The target is a DUF3833 domain-containing protein from Caulobacter.

Target sequence: MIWRRGERAHVDGDSFEPARLFRPESFFLGRTEGWGVAKGPFGQIVRRCRIHTEGRLDEAYQALHLDELFVWDDGGQEEWRWAMRRGMDGRYAAAEALVGSGIEGRYDGCDYVLSFLRPVQPKGPRFRFVTRFTLLAPDVAMKSVRLSLFGAPIASMVAFHRQID

Starting nanobody, numbered sequentially along the chain: QVQLQESGGGLVQAGGSLRLSCAKSGRTFSNYTMGWFRQAPGKEREFVAAISSNFGIANYADSVKGRFTILRDKGMNTAYLQMNSLEPEDTAVYYCAAWGYSSDDKGWEFFWGQGTQVTVSS

Co-folded model of the target and the binder:
Amino acid sequence: MIWRRGERAHVDGDSFEPARLFRPESFFLGRTEGWGVAKGPFGQIVRRCRIHTEGRLDEAYQALHLDELFVWDDGGQEEWRWAMRRGMDGRYAAAEALVGSGIEGRYDGCDYVLSFLRPVQPKGPRFRFVTRFTLLAPDVAMKSVRLSLFGAPIASMVAFHRQID
Amino acid sequence: QVQLQESGGGLVQAGGSLRLSCAKSGRTFSNYTMGWFRQAPGKEREFVAAISSNFGIANYADSVKGRFTILRDKGMNTAYLQMNSLEPEDTAVYYCAAWGYSSDDKGWEFFWGQGTQVTVSS
């Protein structure tokens, strides 16, 4: 519903800039904090988490190294370790500790999208992950993750990250 | 650990029906999904149907909608796949699966059954 107007309701800070590219090497350099929910295949929330990231530039490889720590509401913790380097064509080459190298990212508009196969258990099946980053403000990004196996939706996650440093 | 045992496969003529069963035994975990996948000779395994543990909410692959129904027995760890109007293209090994979050192990888990053959003759 649009409120009938007696006056303009334009507040500073509510304006949106034109969409900007999400750049992992810029957004994740330094520290971020995040909040997320993991969902089952039917949309039910199964876990909540806090997420802490630390990104640093590795000058030997000209790459961003990114540590992600998930602290789940049941006391569990997970760590993901990334290395990301931007290529000449604007595409990112990425590696993750359980996937190895060869992960490629692509832009869909201004959003950055990764697709890769990874187990969630050390000896379990390899799920297809599709991860999308959307810049919402200069210091705030949304991360959405979908997991599938042979076309079946298995789980998903939505998280929001805010730069601290 | 968790074990899944399928039964009910066999040979049926096109247009016929079969009901598959999958019994889950072993460790209990909450909020898990049961489902069916299939693999035809020379093809990749593909999703067929899944059903939630608590609400009976089901999801189906487009190729089986309206012909297959997934059901889950209340109070028991058993899922069923009712397959009607079978076509030769439904010929495959059908695999039961169960997955979800395990609060005891604090992680996601996924388990396969051994598979049961369904053959649809023309």

All structures and binding outcomes here are computed, and none of the designs has been made or measured.

## Round 1: S52Y + Y101R

Binder S52 in CDR2 rests against target F42, while Y101 in CDR3 lies along target R47 and hydrogen bonds to it and D74. Our model suggests that S52Y + Y101R greatly hinders recognition of the target. The variant cannot be placed reliably, so its contacts are unknown. Tyrosine may crowd target F42, or arginine may repel target R47.

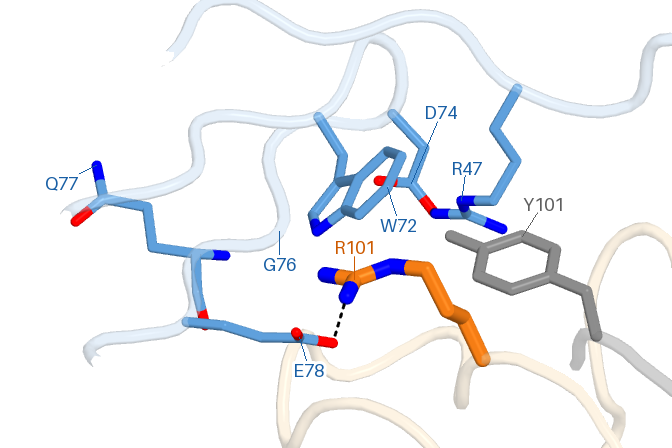
Y101R is shown near target R47, W72 and D74, with the old side chain gray, the new one orange and target residues blue. Each close-up shows one of several predicted models, with close polar atoms joined by dashes; the text goes by what most predictions agree on, which may be fewer bonds.

## Round 2: S103R

Binder S103 in CDR3 has no persistent contact with the target. It would seem that S103R leaves predicted affinity higher, and the variant becomes the baseline. Arginine forms a salt bridge with target D73 and a hydrogen bond to the V46 backbone. Its reach and charge probably outweigh the accompanying losses: binder W99's hydrogen bond to the target I154 backbone and binder F110's contact with target P125.

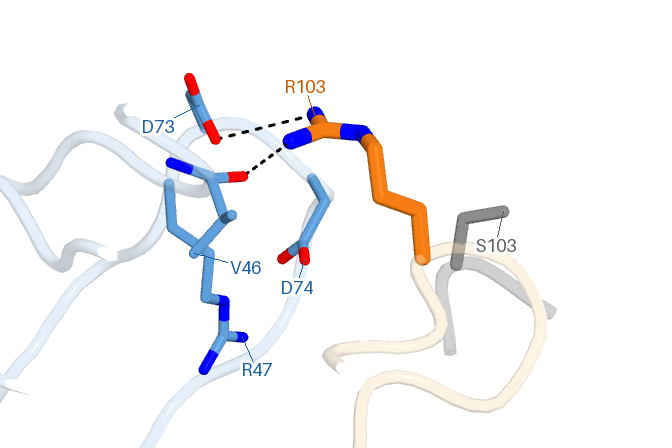
S103R is shown with target V46, R47, D73 and D74.

## Round 3: R103D + G107A

In CDR3, binder R103 engages target V46 and D73, and G107 grazes target Q121. As a variant of the baseline, R103D + G107A is a weaker predicted binder. Aspartate loses the arginine's interactions and sits near the like charge of target D74, while alanine finds no steady partner. The charge reversal is a plausible cause, though it is not isolated, and added contacts from binder F110 do not compensate.

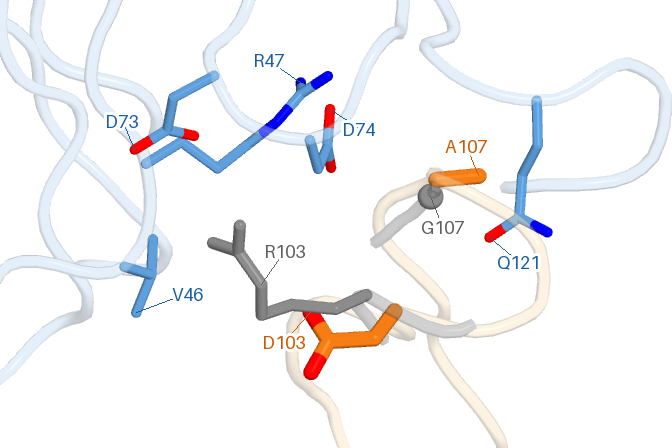
R103D + G107A is shown with target V46, D73, D74 and Q121.

## Round 4: R103K + F110W

Binder R103 bonds to target V46 and D73, and F110, also in CDR3, sits against target L149 and I154. R103K + F110W seems to diminish modelled affinity sharply. Tryptophan keeps those hydrophobic contacts and adds target P125 and F127, but lysine holds no lasting contact. Positive charge alone may not replace arginine's longer, hydrogen-bonding side chain, although the bulkier ring could also carry a cost.

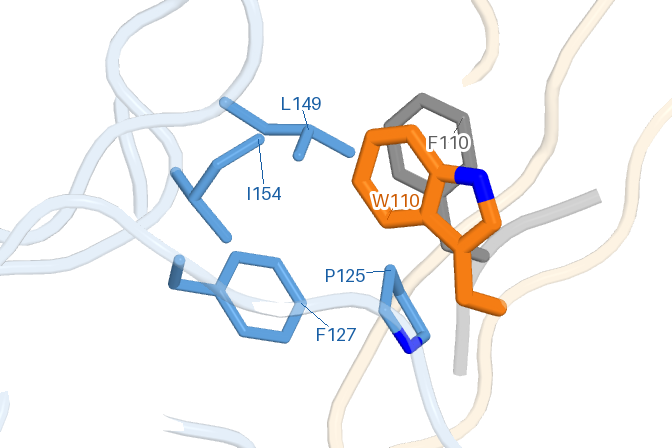
F110W is shown with target P125, F127, L149 and I154.

## Round 5: T33D + I51Y

Binder T33 in CDR1 contacts target P41 and F42, and I51 in CDR2 only brushes F42. Our model suggests that T33D + I51Y severely impairs recognition. No dependable bound arrangement emerges. A charge beside this nonpolar target loop may be costly to desolvate, and tyrosine could disturb CDR2, but the effects cannot be separated.

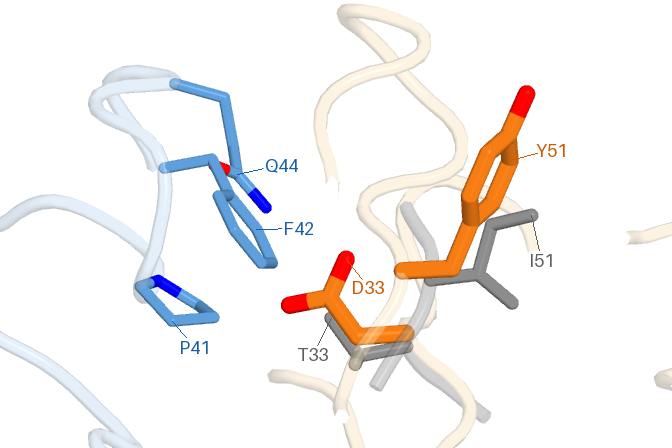
T33D + I51Y is shown with target P41, F42 and Q44.

## Round 6: Y101F + G107M

Binder Y101 lies against target V46 and R47 and hydrogen bonds to R47 and D74, while G107 scarcely reaches target Q121. It would seem that Y101F + G107M raises predicted affinity, and both substitutions enter the baseline. Phenylalanine keeps the packing without the hydrogen bonds, and methionine remains marginal to Q121. Binder F110 gains target P125 and F127, and framework W112 gains target L149. The benefit may come from this broader hydrophobic contact, with neither substitution individually credited.

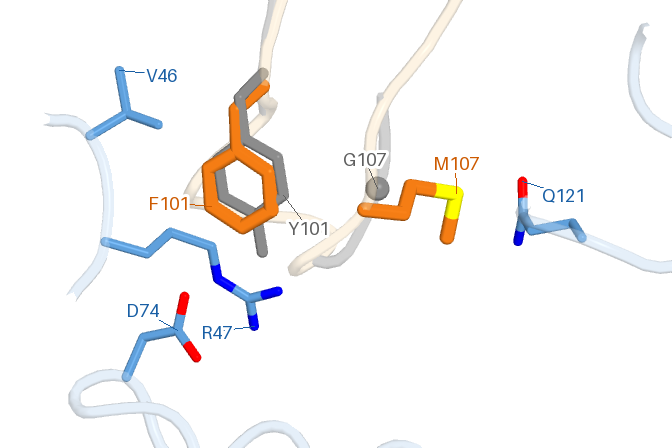
Y101F + G107M is shown with target V46, R47, D74 and Q121.

## Round 7: N59R + F110P

Binder N59 in CDR2 touches target F42, and F110 nestles among target P125, F127, L149 and I154. Relative to the baseline, N59R + F110P is expected to bind more weakly. Arginine adds target P153, but proline retains only L149. Although binder E109 now meets target P125 and F127, a charged side chain is probably a poor substitute for an aromatic ring there. Proline may also reshape CDR3, since binder F101 and K106 lose interactions.

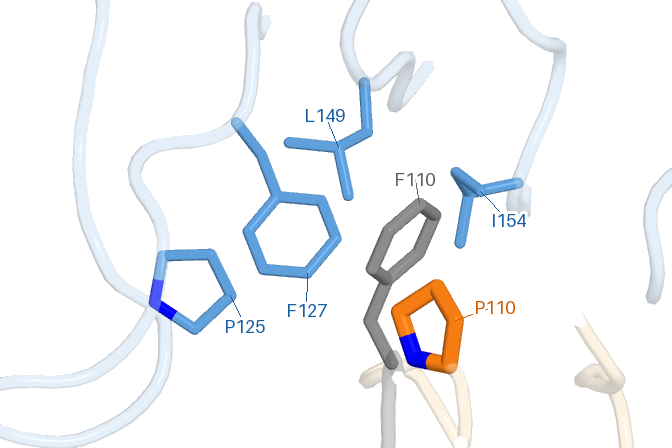
F110P is shown with target P125, F127, L149 and I154.

## Round 8: W108Q + E109L

In CDR3, binder W108 covers target G40, V46 and A155, and E109 has no stable partner. W108Q + E109L seems to enhance computed affinity, and the pair is carried forward. Glutamine settles against target V120 and I154, while leucine only skims Q121. Binder F47 gains contact with target P153, W99 hydrogen bonds to that residue's backbone, and R103 re-establishes its salt bridge with target D73. The gain may therefore reflect better seating across the interface.

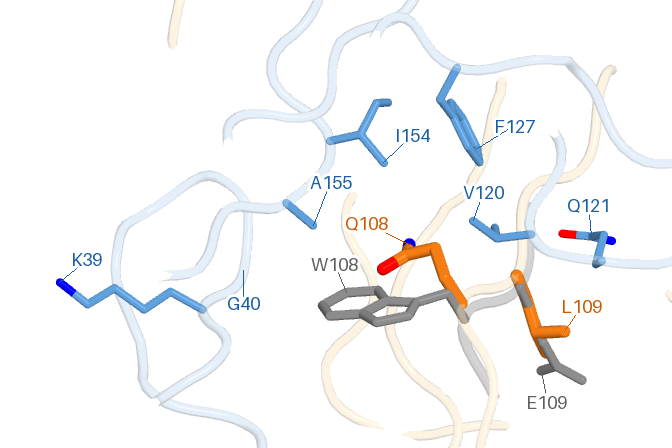
W108Q + E109L is shown with target G40, V120, Q121, I154 and A155.

## Round 9: N31R + N59L

Binder N31 in CDR1 makes no sustained contact, and N59 now only grazes target F42 and P153. Our model suggests that N31R + N59L has little effect on recognition, and the baseline stands. Arginine remains unengaged, while leucine fits against F42 and P153. That added nonpolar contact brings no evident benefit in this pair.

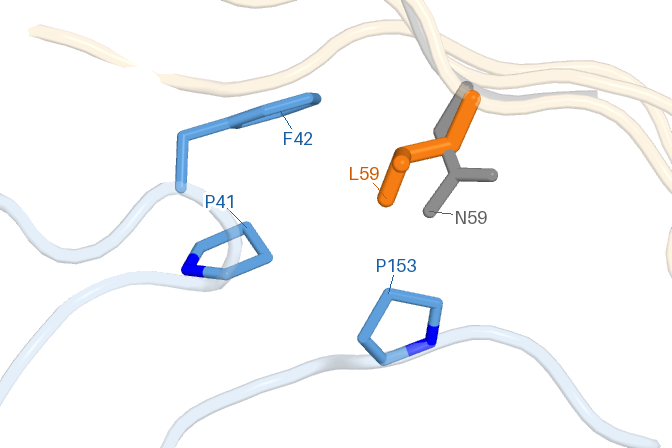
N59L is shown with target P41, F42 and P153.

## Round 10: W99G

Binder W99 in CDR3 leans on target I154 and hydrogen bonds to the P153 backbone. It would seem that W99G leaves predicted affinity far lower. The variant has no trustworthy placement on the target. Glycine removes both the large ring and its hydrogen-bond donor and may loosen the loop, suggesting that tryptophan anchors CDR3 to this target strand.

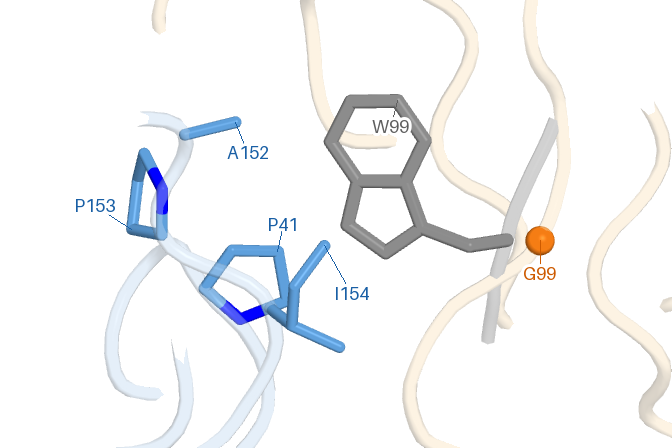
W99G, overlaid on the earlier design's pose, is shown with target P41, A152, P153 and I154.

## Round 11: T33I

Binder T33 sits against target P41 and F42. As a variant of the baseline, T33I is a much weaker binder in the model. Isoleucine touches the same residues, so the contacts do not explain the drop. Because the aspartate-containing variant also fares poorly, this position may prefer a small, uncharged, polar side chain.

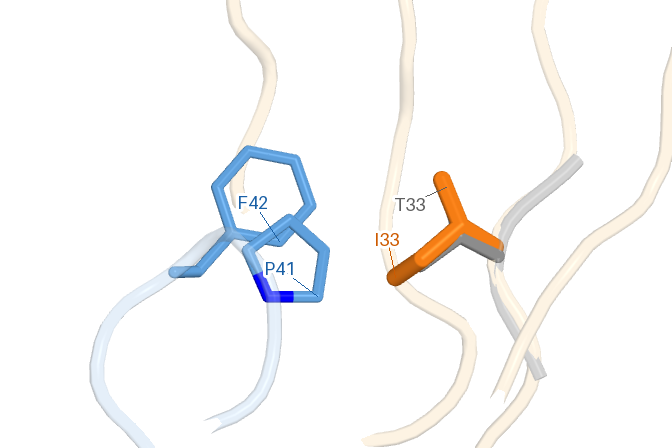
T33I is shown with target P41 and F42.

## Round 12: I57L

Binder I57 in CDR2 abuts target F42. I57L seems to leave predicted affinity essentially intact and is not adopted. Leucine preserves the contact, although binder T33 loses its own with F42. Either aliphatic shape appears adequate beside this aromatic ring.

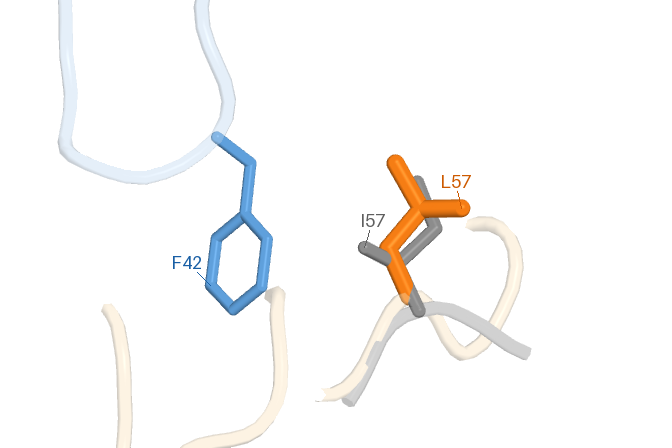
I57L is shown with target F42.

## Round 13: R103K + L109N

Binder R103 links target D73 and the V46 backbone, while L109 lies at the edge of target Q121. Our model suggests that R103K + L109N hinders recognition. Asparagine gains a hydrogen bond to Q121, but lysine loses both of arginine's bonds and merely brushes V46. Binder F47 also loses target P153. As in round 4, lysine is a likely contributor, though it is never tested alone.

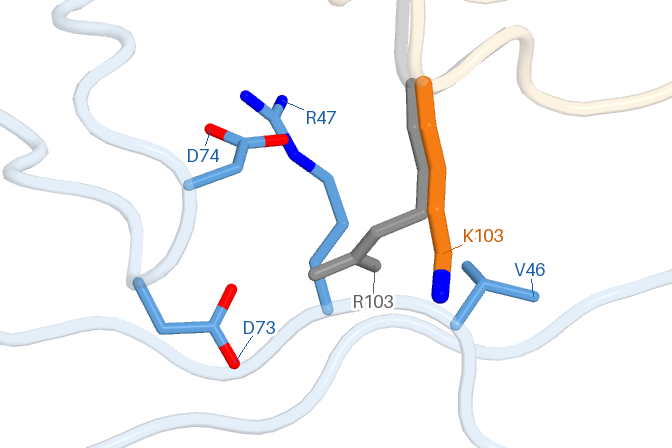
R103K is shown with target V46, R47, D73 and D74.

## Round 14: M107A + Q108W

Binder M107 now rests on target Q121 and P122, and Q108 on target V120 and I154. It would seem that M107A + Q108W leaves computed affinity about where it was, so the baseline is retained. Alanine disengages, while tryptophan meets target V46, V120 and A155 and makes a backbone hydrogen bond with Q121. These gains may offset the loss of methionine's contacts and of hydrogen bonds from binder W99 and F110.

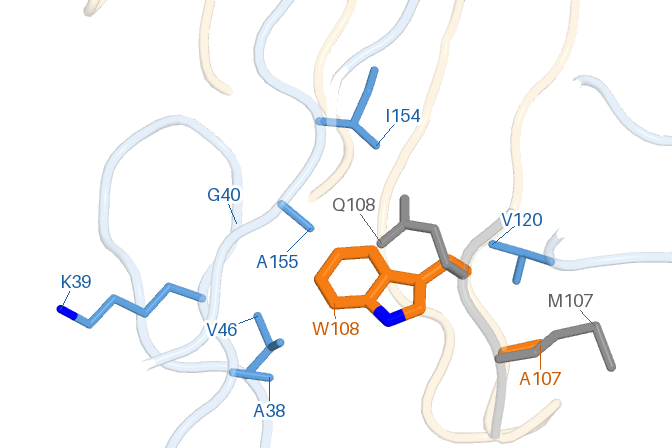
M107A + Q108W is shown with target V46, V120, I154 and A155.

## Round 15: F101Y + L109E

Binder F101 contacts target V46 and R47, and L109 lightly touches target Q121. Against the baseline, F101Y + L109E is predicted to be a similarly effective binder and is not kept. Tyrosine restores hydrogen bonds to target R47 and D74, and glutamate stays peripheral. The bonds may only repay the cost of desolvating the hydroxyl, though opposing effects of the two substitutions remain possible.

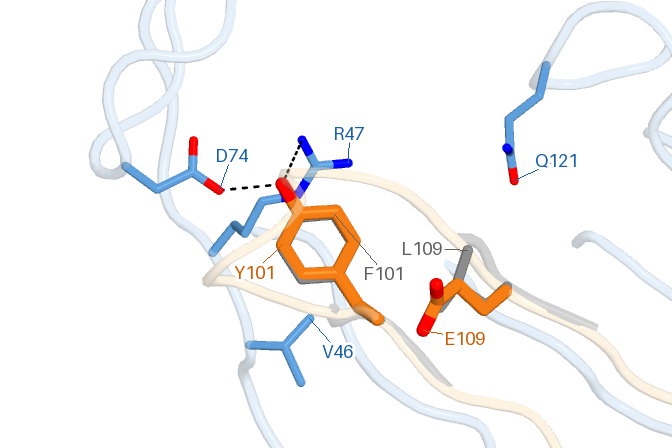
F101Y + L109E is shown with target V46, R47, D74 and Q121.

## Final design and target preferences

The best design is the round 8 baseline, Y101F + S103R + G107M + W108Q + E109L. It is predicted to bind far better than the starting nanobody, and its interface is modelled with confidence.

Final sequence: QVQLQESGGGLVQAGGSLRLSCAKSGRTFSNYTMGWFRQAPGKEREFVAAISSNFGIANYADSVKGRFTILRDKGMNTAYLQMNSLEPEDTAVYYCAAWGFSRDDKMQLFFWGQGTQVTVSS

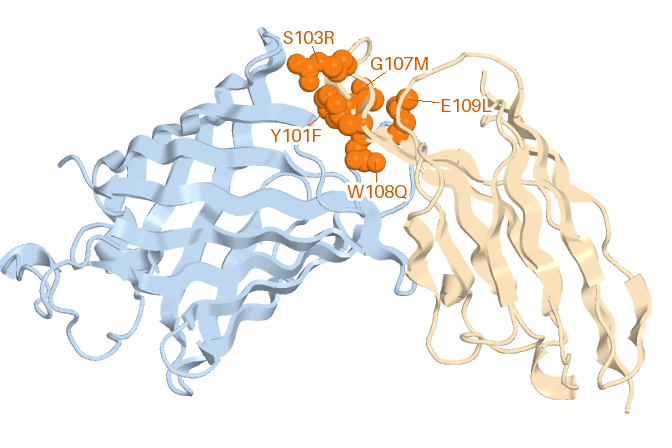
The final complex is shown with the target pale blue, the binder pale orange and side chains that differ from the start as orange spheres.

The predictions favor a largely hydrophobic interface with a well-placed positive charge. Single substitutions give the clearest support to three binder residues: tryptophan at 99 against target P153 and I154, arginine at 103 reaching target D73 and the V46 backbone, and threonine at 33 beside target P41 and F42. Paired substitutions also point to phenylalanine at 110 for the target patch of P125, F127, L149 and I154. Binder framework residues F37, R45, F47 and W112 surround target F150, although their importance is untested.

Other binder positions appear more permissive. Position 101 accepts phenylalanine or tyrosine, 57 accepts isoleucine or leucine, and 107 to 109 tolerate several combinations.

The predictions disfavor glycine at binder position 99 and isoleucine at 33. On the less direct evidence of pairs, they also argue against aspartate at 33, lysine or aspartate at 103, proline or tryptophan at 110, arginine at 101, and tyrosine at 51 or 52.